User: A cysteine set in a helix lies within the site this antibody Fv faces on Cas2, a CRISPR-associated endoribonuclease from Vibrio breoganii.

The target sequence is: MIGILCYDICDAKRLQKMHRLACGYGVPMQYSVFLIQLSQAQLTQLAKDIENTIDNKEDNVKIYPIKHIPKEYLSDIGVTVTTDGLILT

The starting binder is: VH: QVQLQESGPGLVAPSQSLSITCTVSGFSLGPEIDNWVRQPPGKGLEWLGMIWGGGGTSYNSALKSRLSISKDNSKSQVFLKMNSLHTDDTARYYCARTEGGGMKYWGQGTTVTVSS VL: DIVLTQSPASLSASVGETVTITCRASGNIYDFLAWYQQKQGKSPQLLVYYTDDLADGVPSRFSGSGSGTQYSLKINSLQPDDFGSYYCQHYGPISTFGGGTKLEIK

Backbone model:
Amino acid sequence: MIGILCYDICDAKRLQKMHRLACGYGVPMQYSVFLIQLSQAQLTQLAKDIENTIDNKEDNVKIYPIKHIPKEYLSDIGVTVTTDGLILT
Amino acid sequence: QVQLQESGPGLVAPSQSLSITCTVSGFSLGPEIDNWVRQPPGKGLEWLGMIWGGGGTSYNSALKSRLSISKDNSKSQVFLKMNSLHTDDTARYYCARTEGGGMKYWGQGTTVTVSS
Amino acid sequence: DIVLTQSPASLSASVGETVTITCRASGNIYDFLAWYQQKQGKSPQLLVYYTDDLADGVPSRFSGSGSGTQYSLKINSLQPDDFGSYYCQHYGPISTFGGGTKLEIK
């Protein structure tokens, strides 16, 4: 599955932990935005790791599936994420 | 701790293909993103590409047409292939694993000489 | 692709001095910048990632800073073991290294 991982973390310490976690599952595109390509098992593990890192009352994490990686976004900052995203539960 | 070791051919003729294997051992607590980096004699570091997550790959744009990175998770191995070699591809080739955003673990590198 | 320009290309300094190495990016890299040290004949070693996060085991006299397109590595109170080459690296979907800075004893 190819996707865009986005997050908005309220606490500075949790934000650094979340960024470090995300850097392992994908490649960073801009602040709090990562490109991921994961198997179902890896996606399940990512979801567990996110739950152990964030405060689910203050923080927001979303994963938006995409069909393919356009080559132009690699050089253009600010990839636009569609509204057809996967919501992390 | 993660340990990486490169295994390559040493000497390769021009116009041939290069194949290098990176064997990864030890316990990895983090994600599995593996990079290839080379360093020509007396020169700086050049990133070649990486493989991450579910098999996604990225390549140095100038070299992309000649590069292929793959992996075998069952053997804990990452592979670099480079086609159409030139003498200026002579370098020390490293594999390195990303943890937390930086390349934290490096192999010792393997020297590849491209010569007739 | 992002181009990283390191300054200076070489630097001479004495033990105990404080030095700063800079890395300028050709576009915004969103703090996704790492610093590496390489001693003669050895593999590179990670010093800093995400602009200012020290890698495990790196002495606190190393520090990173910067944002946008301008980044720096500062080494306080140079030790004999600090001499060698330093590289900045942008990491994203495409990664690049700076040209390097050779730090020599004066």
């Amino acid at each position: 599955m190819i996707g865009i991982l986005c997050y908005d973390i309220c606490d500075a310490k949790r934000l650094q932990k979340m960024h470090r976690l995300a850097c392992g599952y994908g490649v960073p595109m801009q602040y709090s935005v990562f490109l991921i390509q994961l198997s179902q098992a890896q996606l399940t593990q990512l979801a567990k790791d996110i739950e152990n890192t964030i405060d689910n009352k203050e923080d927001n994490v979303k994963i938006y599936p995409i069909k393919h990686i356009p080559k132009e976004y690699l050089s253009d900052i600010g990839v636009t994420v569609t509204t057809d995203g996967l919501i992390l539960t | 701790q993660v340990q990486l070791q490169e295994s390559g051919p040493g000497l390769v003729a021009p116009s041939q293909s290069l194949s290098i294997t990176c064997t990864v051992s030890g316990f990895s607590l983090g994600p599995e993103i593996d990079n290839w980096v080379r360093q020509p004699p007396g020169k700086g570091l050049e990133w070649l590409g990486m493989i991450w997550g579910g098999g996604g790959t990225s390549y140095n744009s100038a070299l992309k047409s000649r590069l292929s990175i793959s992996k075998d998770n069952s053997k804990s191995q990452v592979f670099l292939k480079m086609n159409s070699l030139h003498t200026d591809d002579t370098a020390r080739y490293y594999c390195a694993r990303t943890e937390g955003g930086g390349m934290k673990y490096w192999g010792q590198g393997t020297t590849v000489t491209v010569s007739s | 692709d992002i181009v990283l320009t390191q300054s200076p290309a070489s630097l001479s300094a004495s033990v105990g001095e404080t030095v700063t190495i800079t890395c300028r990016a050709s576009g915004n890299i969103y703090d996704f910048l790492a610093w590496y040290q390489q001693k003669q004949g050895k593999s590179p070693q990670l010093l800093v990632y995400y602009t200012d996060d020290l890698a495990d085991g790196v002495p606190s006299r190393f520090s990173g800073s910067g944002s946008g397109t301008q980044y720096s590595l500062k080494i306080n109170s140079l030790q004999p073991d600090d001499f060698g080459s330093y590289y900045c690296q942008h990491y994203g979907p495409i990664s690049t290294f700076g040209g390097g800075t050779k730090l020599e004893i004066k």

How should I read your answers?

Model: Every structure and outcome comes from computation, with nothing measured in an assay. Binder residues carry VH or VL and are numbered sequentially along each chain; unlabelled residues are the target's. Each mutant is compared with the working design, the best so far.

User: VH Pro31 rests on Gly24 and Tyr25, and VL Asn28 grazes Ile77. If I introduce VH Pro31 to Asp and VL Asn28 to Tyr, does binding go down?

Model: Yes, predicted binding drops sharply. No reliable pose emerges, so contacts cannot explain why. Proline's rigidity may matter, but either edit could be responsible.

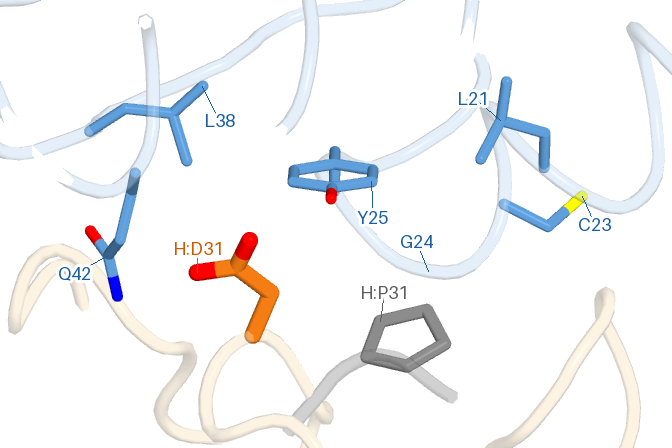
VH Pro31 to Asp is overlaid on the earlier pose near Gly24 and Tyr25, with the old side chain gray, the new one orange and target residues blue. The close-ups each come from a single predicted structure, whose polar contacts are dashed; the text follows the consensus of the predictions, so the two can differ.

User: Give me a call on VH Pro31 to Gln, VH Gly56 to His and VH Gly100 to Tyr. The proline lies against Gly24 and Tyr25, the VH Gly56 backbone hydrogen-bonds to Gln37, and VH Gly100 brushes Arg20 and Cys23.

Model: Cut; predicted binding is far worse, again without a trustworthy pose. Rings replacing glycines may crowd the interface, or the proline may be missed.

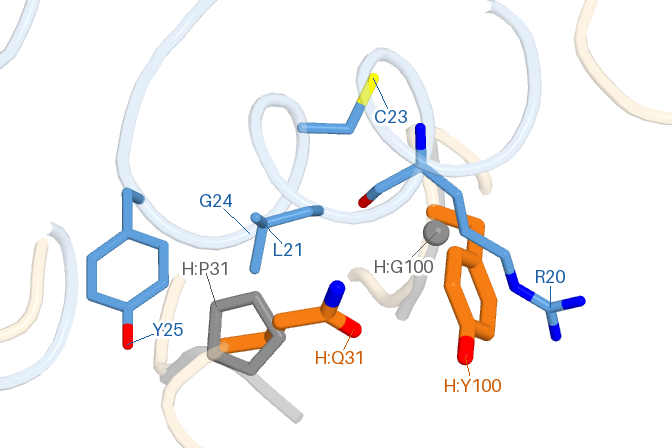
VH Pro31 to Gln and VH Gly100 to Tyr are overlaid on the earlier pose near Arg20, Cys23 and Tyr25.

User: VL Asp31 hydrogen-bonds to Tyr31, VL Phe32 contacts His19, Pro28 and Gln30, and VL Pro93 touches Val27 and Leu74. Does a mutant with VL Asp31 to Arg, VL Phe32 to Asn and VL Pro93 to Val retain less affinity?

Model: No, it is predicted to retain about the same, so the starting design stays. The arginine touches Tyr31 without the hydrogen bond, the asparagine keeps only Pro28, and the valine meets Tyr73 and Leu74. The lost contacts seem dispensable in this pose, unless the edits offset one another.

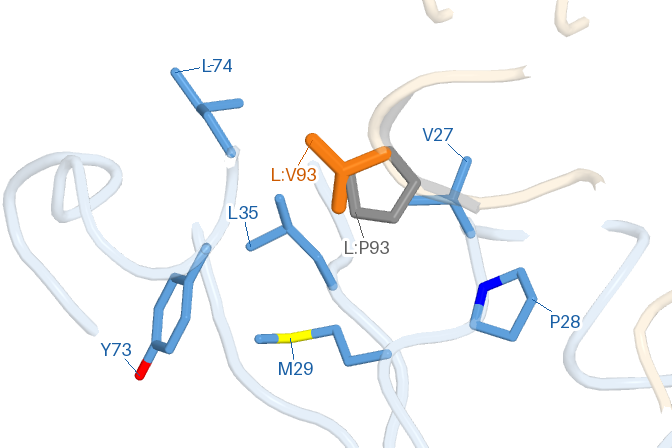
VL Pro93 to Val is shown with Val27, Tyr73 and Leu74.

User: VH Gly100 skims Arg20 and Cys23, and VH Gly101 skims Cys23. With VH Gly100 to Tyr and VH Gly101 to Pro, does the binder hold on more tightly?

Model: Seemingly not; its modelled grip loosens greatly, and no dependable pose appears. Both mutants with VH Tyr100 fare badly, suggesting little room for a ring, though proline could also distort CDR-H3.

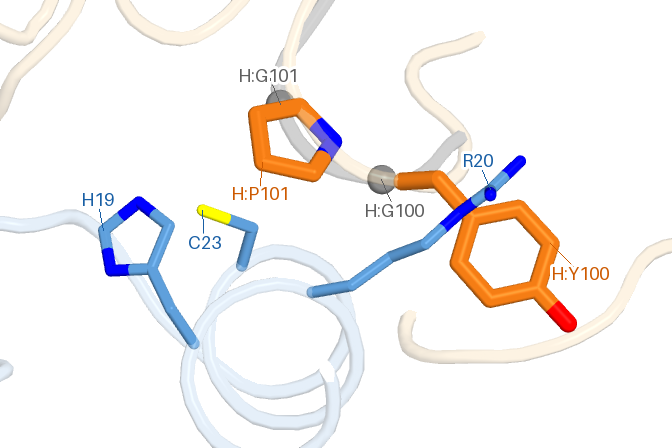
VH Gly100 to Tyr and VH Gly101 to Pro are overlaid on the earlier pose beside His19, Arg20 and Cys23.

User: State how VH Gly55 to Ala, VH Gly56 to Ile and VH Gly100 to Asn alter the interaction. VH Gly55 grazes Gln37, VH Gly56 hydrogen-bonds to it, and VH Gly100 lightly touches Arg20 and Cys23.

Model: The predicted interaction is enhanced, and this becomes the working design. The pose shifts: the isoleucine packs against Ile2, Leu35 and Gln37, while the asparagine only brushes Cys23 and Gly24. VH Ala55 and VH Thr57 pair backbones with Thr82 and Thr80, and VH Trp52 gains a backbone hydrogen bond to Gln37, though VL Asp31 loses its bond to Tyr31. Covering hydrophobic strand residues while pairing backbones plausibly explains the gain, but no edit is isolated.

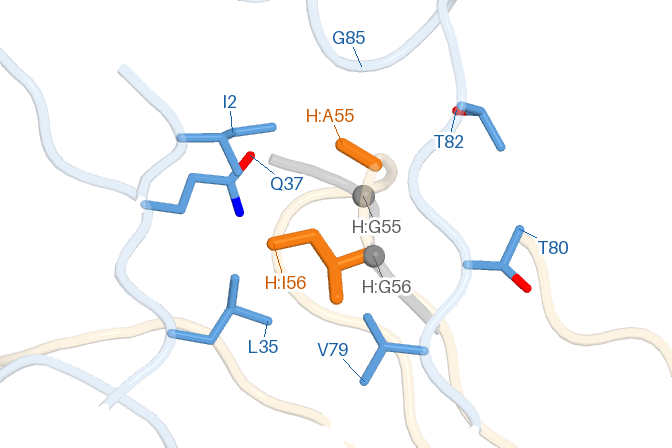
VH Gly56 to Ile and VH Gly55 to Ala are shown near Ile2, Leu35, Gln37 and Thr82, with the old binder overlaid on the new pose.

User: Where does a mutant with VH Ala55 to Gly, VH Ile56 to Glu and VL Gly92 to Ser stand? The alanine pairs with Thr82, the isoleucine covers Ile2, Leu35 and Gln37, and VL Gly92 grazes Val27 and Pro28.

Model: Far behind the working design in predicted binding. The pose moves and the backbone bonds to Thr80 and Thr82 disappear. The glutamate lies against Ile2, Gln37 and Ile69, where a charge is probably costly to bury. The serine's contacts remain faint.

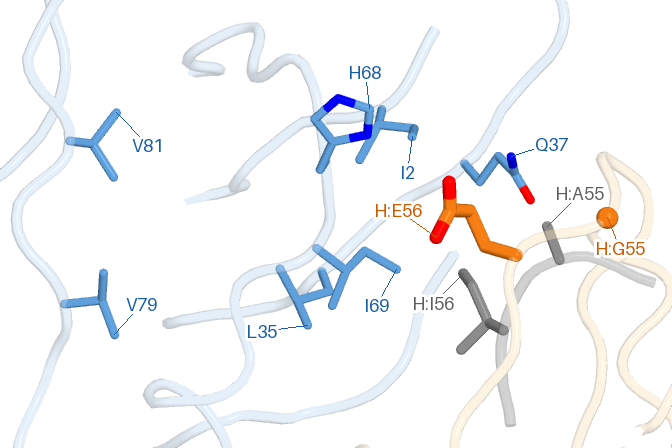
VH Ile56 to Glu and VH Ala55 to Gly are shown with Ile2, Leu35, Gln37 and Ile69.

User: VL Phe32 now sits against Cys23, Pro28 and Phe34, and VL Tyr50 against His19 and Arg20. If I introduce VL Phe32 to Met and VL Tyr50 to Asp, does binding go down?

Model: Yes, it falls steeply in the prediction. The methionine reaches only His19 and Pro28, and the aspartate hydrogen-bonds to His19 but leaves Arg20. That bond probably cannot replace the broad surface the rings provide in this pose.

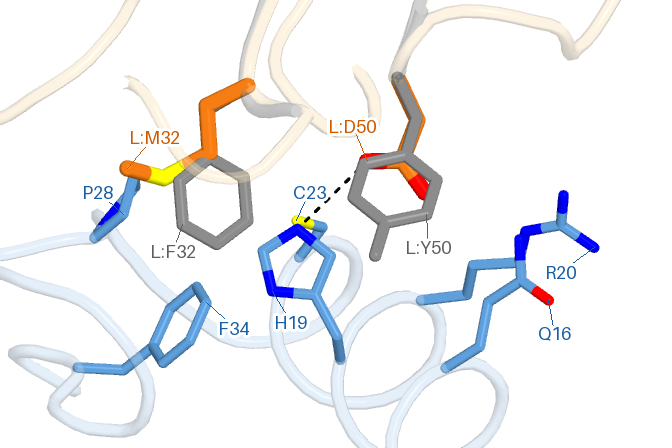
VL Phe32 to Met and VL Tyr50 to Asp are shown with His19, Arg20, Cys23, Pro28 and Phe34.

User: VH Ala55 pairs with the Thr82 backbone, and VL Asp53 forms a salt bridge with Arg20. Keep, cut or indifferent on VH Ala55 to Val plus VL Asp53 to Gly?

Model: Indifferent; predicted binding is flat, and neither edit carries forward. The valine preserves the pairing and adds side-chain contact with Thr82, while the glycine scarcely reaches Arg20. Either the salt bridge matters little or the added packing compensates.

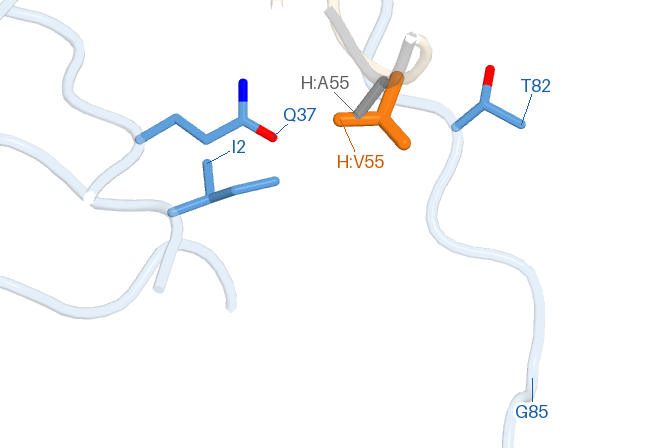
VH Ala55 to Val is shown with Gln37, Thr82 and Gly85.

User: VH Ile56 covers Ile2, Leu35 and Gln37, VL Asp53 pairs with Arg20, and VL Pro93 touches Met29 and Ile77. Do VH Ile56 to Glu, VL Asp53 to Gln and VL Pro93 to Ser leave less affinity?

Model: Yes, the mutant is expected to retain less. The glutamate contacts Gln37 and Ile69, the glutamine meets Gln16, and the serine hydrogen-bonds to the Tyr73 backbone. Again the pose shifts and CDR-H2 loses its backbone pairing, which casts suspicion on the recurring glutamate.

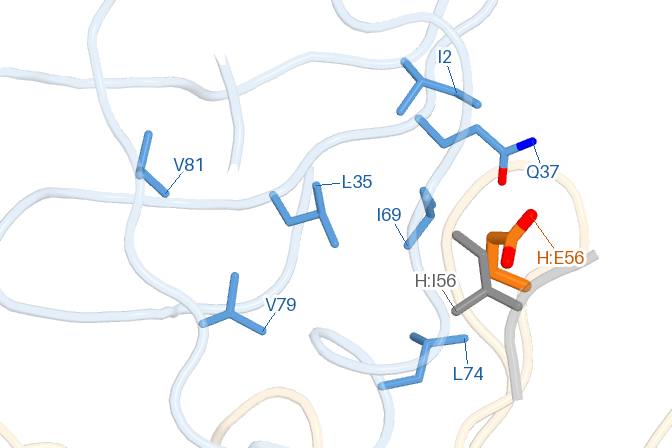
VH Ile56 to Glu is shown with Ile2, Leu35, Gln37 and Ile69.

User: VH Asn100 brushes Cys23 and Gly24, VL Gly92 brushes Val27 and Pro28, and VL Ile94 brushes Ile77 and Gly78. Do VH Asn100 to Ile, VL Gly92 to Val and VL Ile94 to Ala tighten the hold?

Model: Seemingly not; the modelled grip stays similar, so the working design stands. The valine packs against Pro28 and Met29, while the other new side chains make only glancing contact. In a shifted pose, VH Ala55 pairs with Leu86 instead of Thr82. Gains and losses appear to cancel.

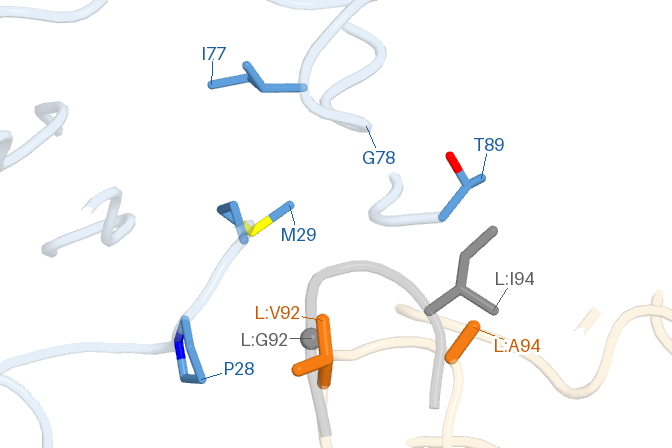
VL Gly92 to Val and VL Ile94 to Ala are shown with Pro28, Met29, Ile77 and Thr89.

User: VH Ser58 grazes Gly78, and VH Asn100 grazes Cys23 and Gly24. How do VH Ser58 to Phe and VH Asn100 to Thr alter the interaction?

Model: The computed interaction is diminished. The threonine hardly touches Cys23. The phenylalanine reaches Leu35 and Leu74, but VH Ile56 loses Leu35, VL Phe32 loses Cys23, and VL Asp52 loses its salt bridge to Arg20. The ring may displace more useful contacts than it adds.

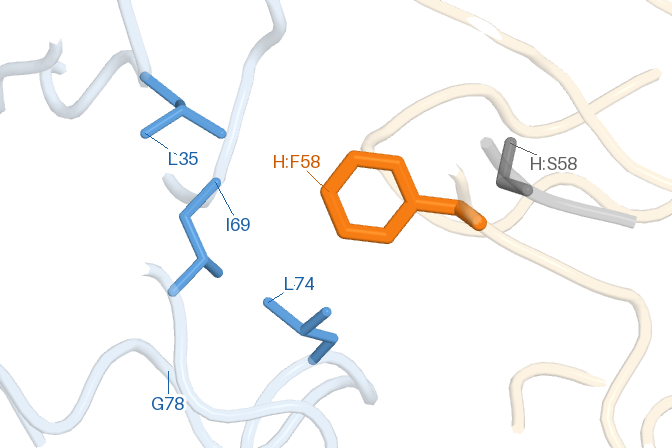
VH Ser58 to Phe is shown with Leu35, Leu74 and Gly78.

User: Neither VH Leu29 nor VH Gly30 touches the target consistently. Where do VH Leu29 to Phe and VH Gly30 to Arg leave the binder?

Model: Ahead in predicted binding, and both edits enter the working design. The phenylalanine lies against Ala41, Gln42 and Gln45, with a backbone hydrogen bond to Gln42. The arginine hydrogen-bonds to the Gly24 backbone. Together they probably help by extending the interface without sacrificing existing contacts.

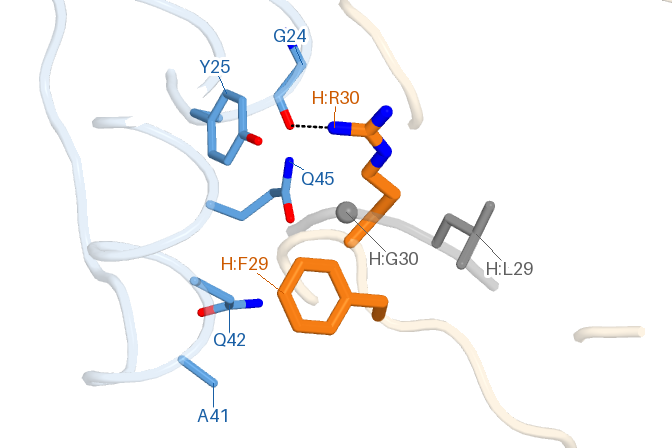
VH Leu29 to Phe and VH Gly30 to Arg are shown with Gly24, Ala41, Gln42 and Gln45.

User: VH Ser58 skims Gly78 and Val79, VL Phe32 contacts Cys23, Pro28 and Phe34, and VL Pro93 meets Met29 and Ile77. If I introduce VH Ser58 to Ala, VL Phe32 to Tyr and VL Pro93 to Val, does binding go down?

Model: No, predicted binding goes up, and all three carry forward. The tyrosine keeps the same partners, the alanine touches Leu88, and the valine touches Met29, Leu88 and Thr89. CDR-H2 trades its pairing with Thr80 and Thr82 for the strand at Leu86, and VH Ile56 gains Leu86 and Leu88. Nonpolar side chains gathering around Leu88 are a likely cause, although the same valine accompanied no gain earlier.

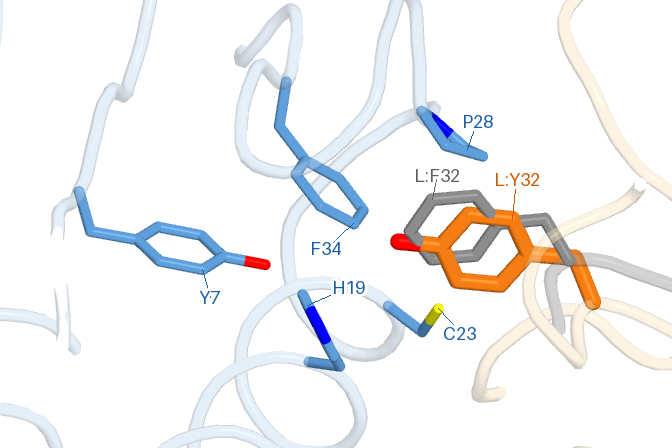
VL Phe32 to Tyr is shown with Cys23, Pro28 and Phe34.

User: VH Gly101 grazes Cys23, VL Asp53 forms a salt bridge with Arg20, and VL Gly92 grazes Val27 and Pro28. What is your call on VH Gly101 to Ser, VL Asp53 to Pro and VL Gly92 to Ala?

Model: Cut; predicted binding worsens greatly. The serine pairs backbones with Cys23, the proline touches Arg20 without a salt bridge, and the alanine adds little. CDR-H2 returns to Thr80 and Thr82, and VH Ile56 loses Leu86 and Leu88. That distant loss may contribute, but the contacts do not reveal which edit triggers it.

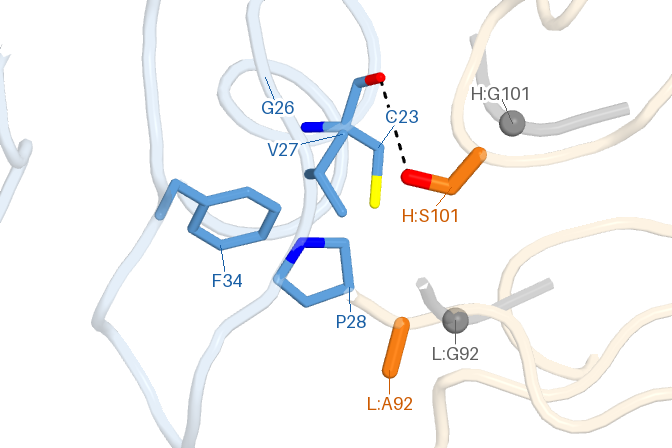
VH Gly101 to Ser and VL Gly92 to Ala are shown with Cys23, Val27 and Pro28.

User: VH Phe29 lies against Ala41, Gln42 and Gln45, and VL Asp53 pairs with Arg20. Does a mutant with VH Phe29 to Leu and VL Asp53 to Asn retain less affinity?

Model: Yes, far less in the prediction. The leucine only brushes Gln42, and the asparagine only brushes Arg20. VH Arg30 also loses its hydrogen bond to Gly24, and VL Tyr50 its bond to Gln16. Since an earlier mutant tolerates losing VL Asp53, the missing ring is the likelier cause, though not an isolated one.

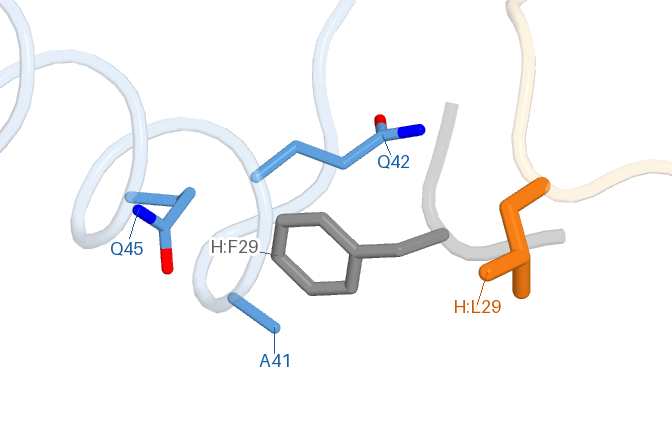
VH Phe29 to Leu is shown with Ala41, Gln42 and Gln45.

User: Which design is best overall?

Model: The working design, with VH Phe29, Arg30, Ala55, Ile56, Ala58 and Asn100, plus VL Tyr32 and Val93. Its predicted binding is far better than the start's, and its interface is modelled with confidence.

Its sequence is: VH: QVQLQESGPGLVAPSQSLSITCTVSGFSFRPEIDNWVRQPPGKGLEWLGMIWGGAITAYNSALKSRLSISKDNSKSQVFLKMNSLHTDDTARYYCARTENGGMKYWGQGTTVTVSS VL: DIVLTQSPASLSASVGETVTITCRASGNIYDYLAWYQQKQGKSPQLLVYYTDDLADGVPSRFSGSGSGTQYSLKINSLQPDDFGSYYCQHYGVISTFGGGTKLEIK

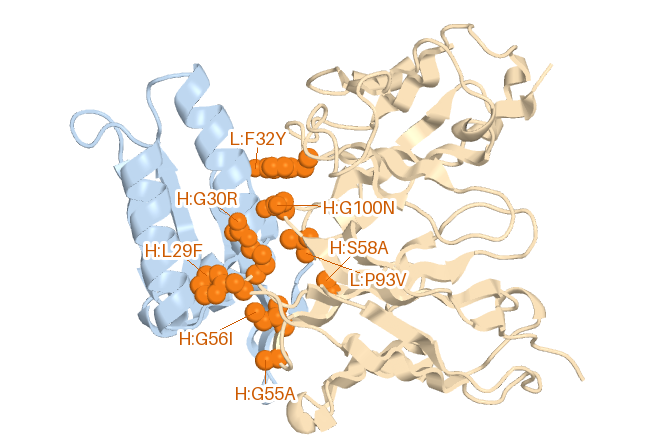
The whole final complex has the target in pale blue, the binder in pale orange and side chains that differ from the start as orange spheres.

User: What does this target want from a binder?

Model: The predictions favor a CDR-H2 that pairs backbones with Leu86 and Leu88, with VH Trp52 across Val27, Leu35 and Gln37. Nearby, they favor hydrophobic VH Ile56, small VH Ala58 and VL Val93 around Leu88. In CDR-H1, they favor aromatic VH Phe29 against the Gln42 helix, VH Arg30 donating a hydrogen bond to Gly24, and VH Pro31 on Tyr25.

They also favor rings at VL positions 32 and 50, covering Cys23, Pro28, Phe34 and His19. VL Asp52 and VL Asp53 complement Arg20, though the latter is not always needed.

They disfavor glutamate at VH position 56, large rings at VH positions 58 and 100, and replacing VH Pro31 or VH Gly101. Every mutant combines edits, so these preferences remain inferences.